# Side-chain replacements in a minibinder for a bacterial SIS domain-containing protein

Target, a bacterial SIS domain-containing protein: MLKIQMNKELLWIKKSIEQRNQLCRDFFQQEAFRLAQMSQKIAERFLDGAKILAFGKGQAVTDAQHIAVEFVHPVIVGKRALPALDISVDFTHWLKVLCSSKDIVFGFSPLEEDSAVKEALQWAYSRGAMTFSLPGKDGSYALCSPTTDPWVFQEIVEMLYHMLWETVHLFF

Starting minibinder: MTREELDEIVARLKEAIEEGDNFAFIFLLVYGYEQVQAGGYSAEMHKELRDVLREFLPVNEAKQ

The predicted pose of the binder on its target:
């Protein structure tokens, strides 16, 4: 009985890993062009004096914190620090005070786009800012979730902004 | 990173462009860039990877 249970668990784990790998391959096969285009545009905006403003809801607040730290504090790779701020706490008010038309704005939701995040991104976009809806349907970059699993979705989003950060730096 | 290692990575990146293997392109590009940074930074090698990334991007005057 225990041996049979462990064989089932090993098979389940292997399938779970294979599904994640396939999802990642398919996602980046589909999105690499857009990622590269966005990285070039982000770099151009930074050269014009832009900053990143990032915010999220629920568990996605951690993505806003992470992307801001990645750009501001590139401790290991010797890349230049780029201005970025997590404004998740009361993001509607901070966005209206801090956002300029040249800025880059990231809005993170767990799996389905939060209505307050959507409204804030739409406002920033209407002001000329480059906006990332993660996930979402509108703005400069909008990602339709490739999965119904919120944990896997957050893993994909993290890979996306890590790859974006790396490719942005190629332009400097 | 050695000149020979970079040349191989660039060749593989160009093959990925030609074959439409976008997954391989973007991951290999980032890997190569990390090796340039780890291996005693070279501005020349950095520029070569940037040029390949620009080759991957659609040809468009508006960007410049």

All structures and binding effects here are computed predictions, and none has been tested experimentally.

## The binder's second and third helices

The first trial applied Y33K/F56Y to the starting binder. Y33 lay against target K79, H169 and L170 and hydrogen-bonded to the H169 backbone, while F56 covered target A32, F33 and A36. Predicted affinity was far lower, with no reliable binding pose. Lysine may have been repelled by K79, or the added hydroxyl may have suited a nonpolar patch poorly.

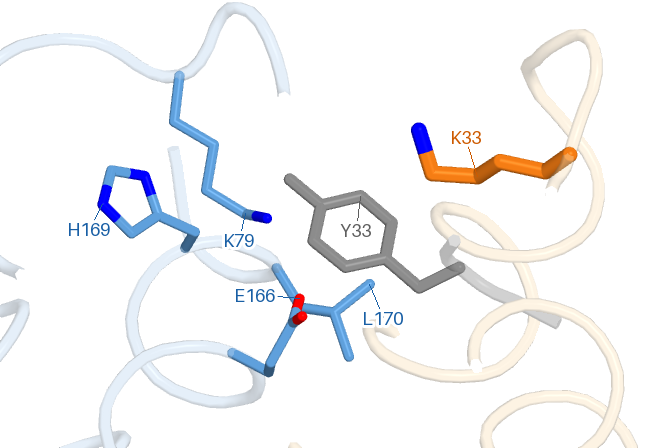
Y33K overlaid on the starting pose near target K79, H169 and L170, with the old side chain gray, the new one orange and target residues blue. The close-ups each come from a single predicted structure, whose polar contacts are dashed; some don't hold up in repeat predictions, and the text doesn't count them.

Next came F23Y/L53I/K63L. F23 touched target C24, R25 and Q29, L53 touched target L170 and F171, and K63 had no lasting contact. The set was predicted to be very harmful. No dependable complex emerged to show which replacement mattered.

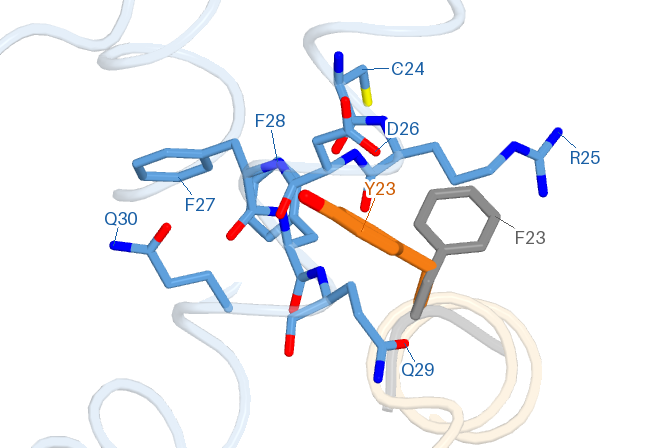
F23Y overlaid on the starting pose near target C24, R25 and Q29.

In L29V/E34K/R54G, the old residues sat by target L170, the like-charged E166 and F171, respectively. Predicted affinity fell sharply, and the binder's placement became uncertain. Valine and glycine favor helices less than the residues they replaced, which may have outweighed any charge benefit from lysine.

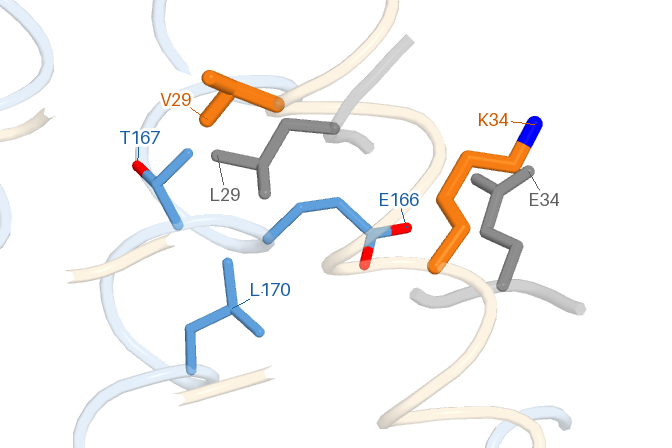
L29V and E34K overlaid on the starting pose near target E166, T167 and L170.

N22D/L53W/F56Y changed a hydrogen-bonding partner of target Q29, the leucine against target L170 and F171, and the ring over target A32, F33 and A36. This was predicted to be strongly harmful, and the model found no convincing pose. Tryptophan may have been too bulky, although it was not tested alone.

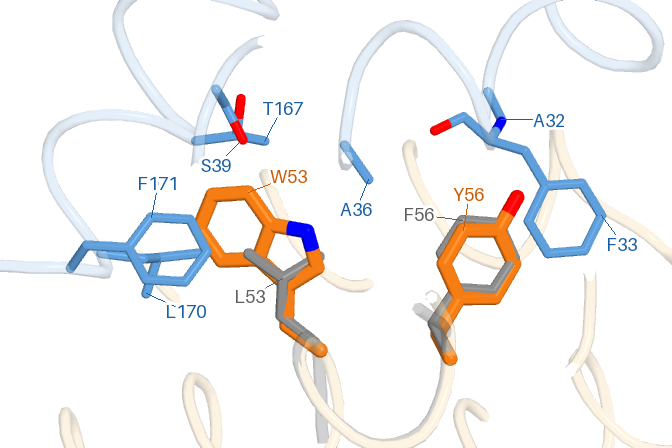
L53W and F56Y overlaid on the starting pose near target F33, A36, L170 and F171.

I26K/F56Y paired the same ring replacement with one at I26, which nestled against target A32, L35 and M163. Predicted affinity was much lower, again without a trustworthy pose. Burying lysine there would probably be costly, but F56Y, common to three poor variants, was also suspect.

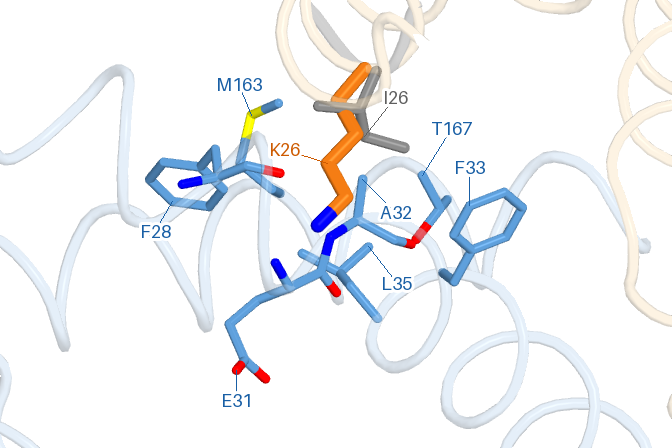
I26K overlaid on the starting pose near target A32, L35 and M163.

## Around target F171 and K79

Q37V/R54Y/L57I followed. Binder Q37 hydrogen-bonded to target K79, R54 rested on target F171, and L57 met target A36, Q37 and Q40. The combination was predicted to be helpful and became the current lead. V37 reached target I76, Y54 stayed on F171, and I57 touched A36, Q40 and F171. Binder E34 gained a salt bridge to K79, while Y33 lost its hydrogen bond. Better nonpolar packing plausibly explained the gain.

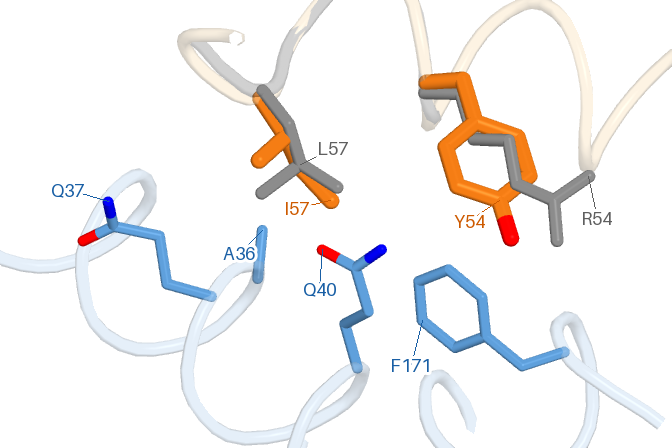
R54Y and L57I beside target A36, Q37, Q40 and F171.

V30Y/Y54N altered the valine against target M163 and E166 and the new ring on target F171. Predicted affinity was far lower. Y30 kept the same neighbors, but N54 hydrogen-bonded to target Q40, and both it and binder I57 were now off F171. Uncovering that ring, or crowding position 30, may have been responsible.

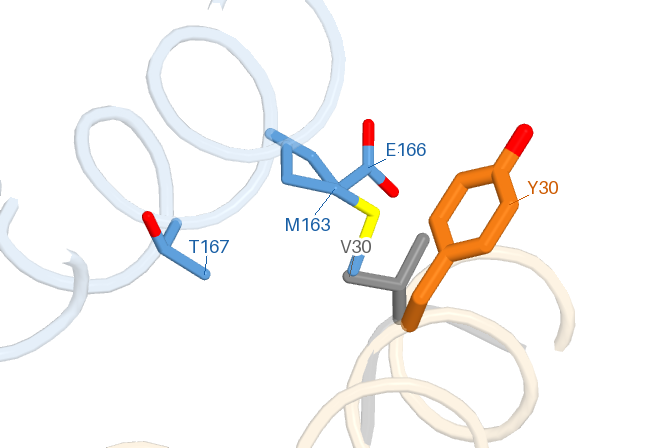
V30Y beside target M163, E166 and T167.

In D21L/H46Q/E61D, D21 and E61 had only grazed target Q29 and Q37, whereas H46 touched target L170 and hydrogen-bonded to the backbone of H169 and L170. The trial was predicted to be very harmful and yielded no credible pose. H46 had the most contacts to lose, making it the likeliest cause.

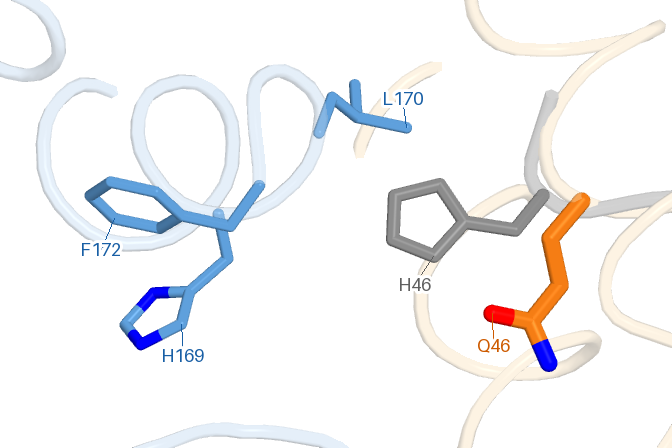
H46Q overlaid on the lead's pose near target H169, L170 and F172.

Y33W/S42D replaced the tyrosine against target K79, H169 and L170 and a loop serine with no persistent contact. Predicted affinity was higher, and both were carried forward. W33 kept those neighbors, added target G78 and E166, and hydrogen-bonded to the E166 backbone, although binder E34 lost its salt bridge. Since D42 stayed out of contact, the broader indole and its NH donor probably supplied the gain.

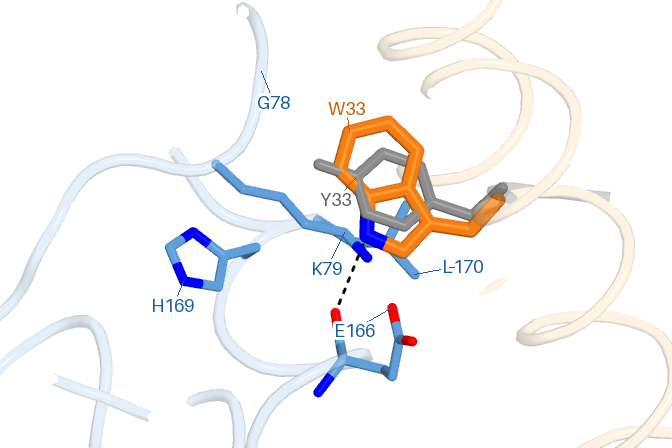
Y33W among target G78, K79, E166, H169 and L170.

## Target F28, Q29 and E166

N22D/F27Q came next. N22 hydrogen-bonded to target Q29 through both side chain and backbone and touched target F33, while F27 packed against target F28 and M163. The pair was predicted to be harmful. D22 kept only the bond from its backbone, Q27 scarcely reached either partner, and binder I26 left target L35. The nonpolar patch probably missed the aromatic ring.

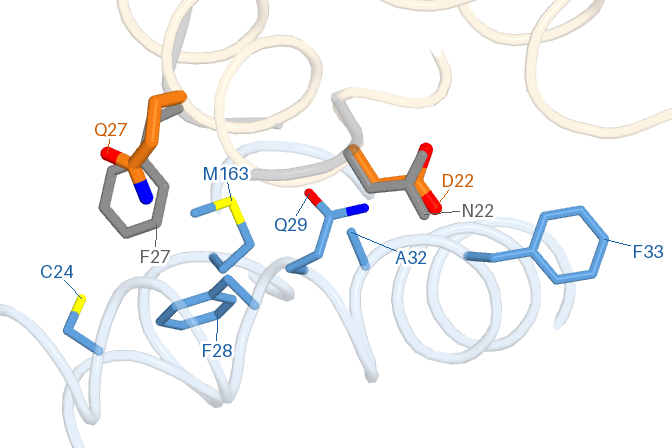
N22D and F27Q near target F28, Q29, F33 and M163.

N22L/F27R revisited those same contacts with target Q29, F33, F28 and M163. Predicted affinity dropped steeply, and no pose was well supported. Leucine has no hydrogen-bonding side chain, and arginine likely suited the nonpolar patch poorly.

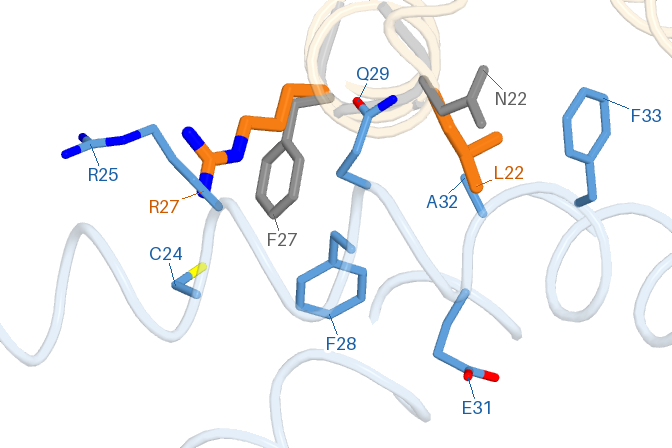
N22L and F27R overlaid on the lead's pose near target C24, F28 and Q29.

E34Q/P58A changed a glutamate pressed against target E166 and a third-helix proline touching target F33. It was predicted to be helpful, giving a new current lead. Q34 hydrogen-bonded to E166. A58 made no stable contact, but binder N60 and E61 settled onto F33, while N22 lost its side-chain bond to target Q29 and I57 left target F171. Relieving charge repulsion and removing a helix-distorting proline could each have contributed.

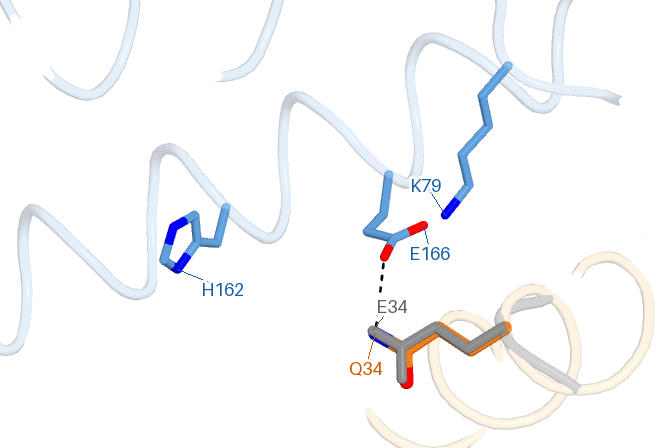
E34Q near target K79, H162 and E166.

V30M/V37L enlarged two valines, the first against target M163 and E166, the second against target I76 and K79. Predicted affinity was lower. M30 traded M163 for T167, L37 kept its partners, and binder H46 lost its bond to target H169. Together with the V30Y result, this suggested limited room at position 30.

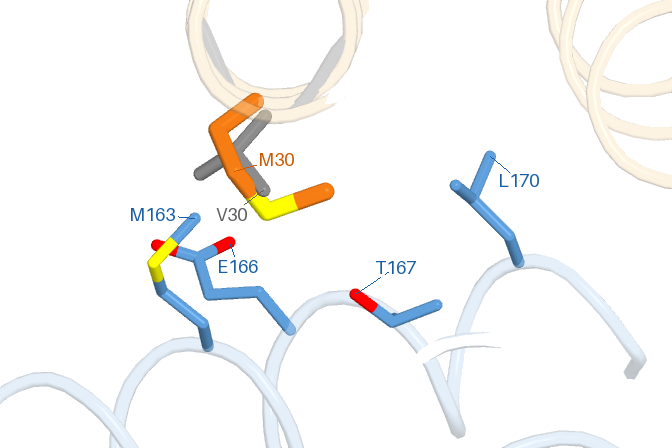
V30M near target M163, E166, T167 and L170.

In N22T/H46V, the asparagine lay against target Q29, and the histidine bonded to the backbone of target H169 and L170. The pair was predicted to be harmful. T22 made additional hydrogen bonds with Q29, but V46 merely brushed L170. Valine's inability to hydrogen-bond through its side chain probably outweighed anything threonine added.

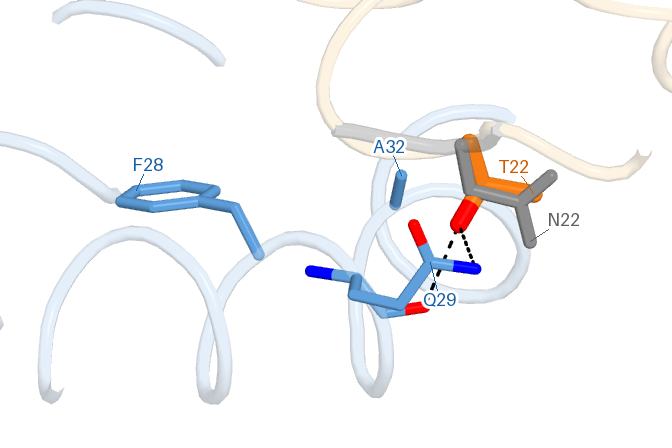
N22T beside target F28, Q29 and A32.

## The nonpolar center and its edges

I26L/L49V/Q64E replaced the isoleucine against target A32, L35 and M163, a leucine skimming target L170, and the terminal glutamine on target F33. It was predicted to be harmless but no improvement, so the current lead stayed. L26 swapped L35 for F28, V49 packed against L170, and E64 lost contact. The similar hydrophobic side chains apparently filled the space about equally well.

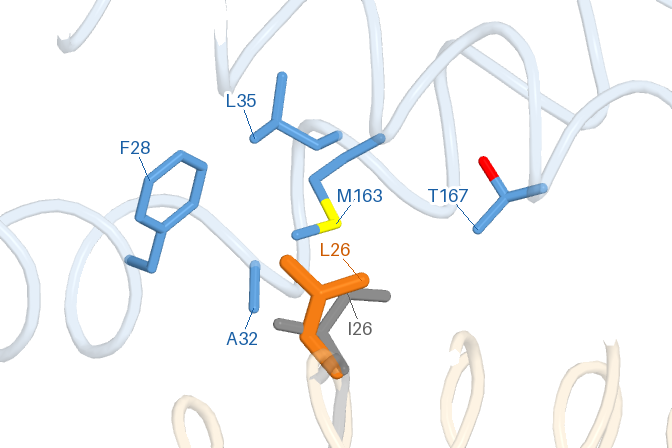
I26L among target F28, A32, L35 and M163.

V37I/L53A changed the contacts with target I76 and K79 and with target L170 and F171, respectively. Predicted affinity was essentially unchanged, and neither was kept. I37 retained only K79 and A53 only F171. Binder I57 regained F171 and R50 bonded to the target F172 backbone, perhaps compensating.

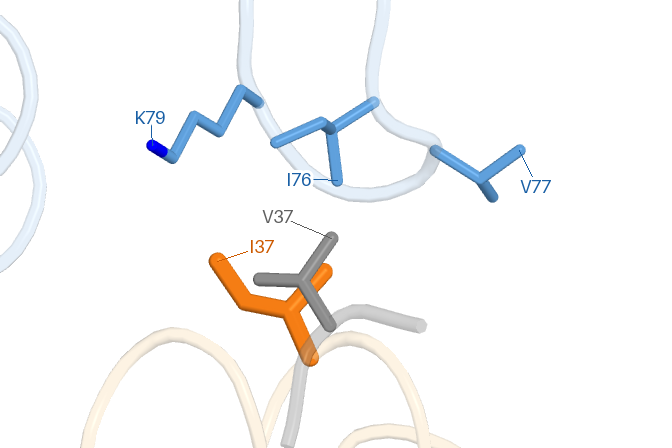
V37I near target I76, V77 and K79.

In R50H/I57Y, the arginine lay across target L170 and F171 and hydrogen-bonded to the L170 backbone, while the isoleucine touched target A36 and Q40. This was predicted to be very harmful. H50 kept only F171. Y57 hydrogen-bonded to Q40 and the A36 backbone, but binder F56 lost A36. Histidine's shorter reach or tyrosine's bulk may have cost more than the new bonds returned.

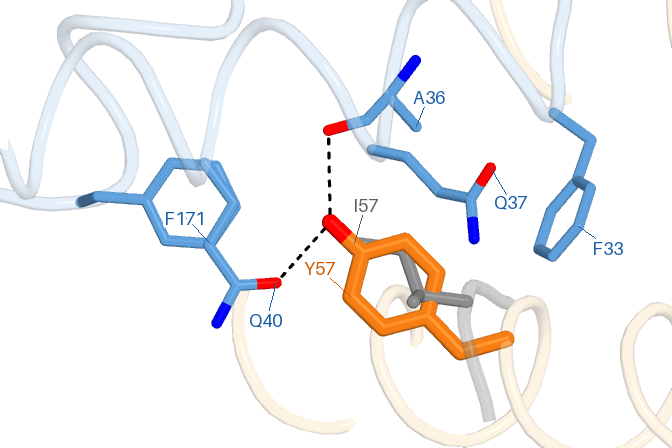
I57Y near target F33, A36, Q40 and F171.

F23G/Y41N/Y54F replaced the ring over target C24, R25, F28 and Q29, a loop tyrosine without regular contact, and the tyrosine on target F171. Predicted affinity was lower. G23 kept only its backbone bond to Q29, N41 grazed target K79, and F54 remained on F171. Losing the packing of F23 seemed the likeliest cause.

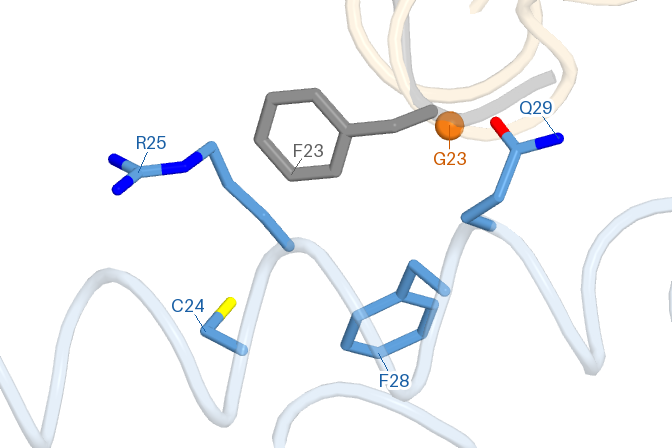
F23G beside target C24, R25, F28 and Q29.

## What the target wants

The best design carried Y33W/E34Q/Q37V/S42D/R54Y/L57I/P58A, with a confidently modeled interface and far higher predicted affinity than the start.

Final minibinder: MTREELDEIVARLKEAIEEGDNFAFIFLLVYGWQQVVAGGYDAEMHKELRDVLYEFIAVNEAKQ

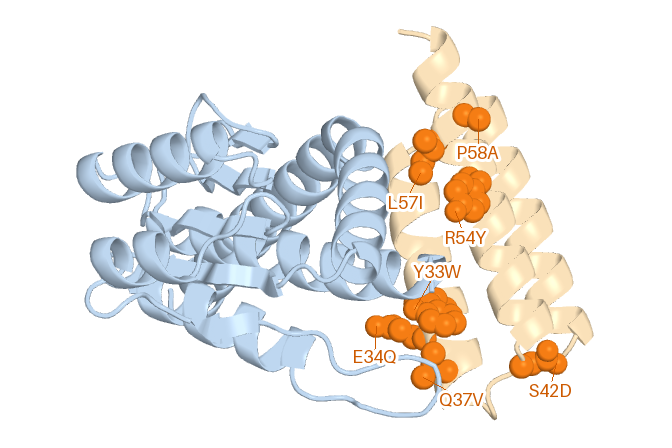
The final complex, with the target pale blue, the binder pale orange and the changed side chains as orange spheres.

These preferences are inferences, since every trial combined replacements. The predictions favor nonpolar coverage of target F28, A32, L35 and M163, using phenylalanine at binder 23 and 27, isoleucine or leucine at 26, and a compact valine at 30. They also favor F56 and I57 around target A36, and tyrosine at 54 against target F171. Binder 53 tolerated alanine in one combination.

Around target K79 and E166–L170, the predictions favor tryptophan at binder 33, neutral glutamine at 34, and valine or isoleucine at 37. H46 and R50 supply hydrogen bonds to the target backbone, while the binder's backbone at 20, 22 and 23 engages target Q29. Alanine appears preferable to proline at 58.

The predictions argue against polar or charged replacements at binder 26 and 27, extra bulk at 30 or 57, a hydroxyl at 56, an acid facing target E166, and giving up H46 or R50.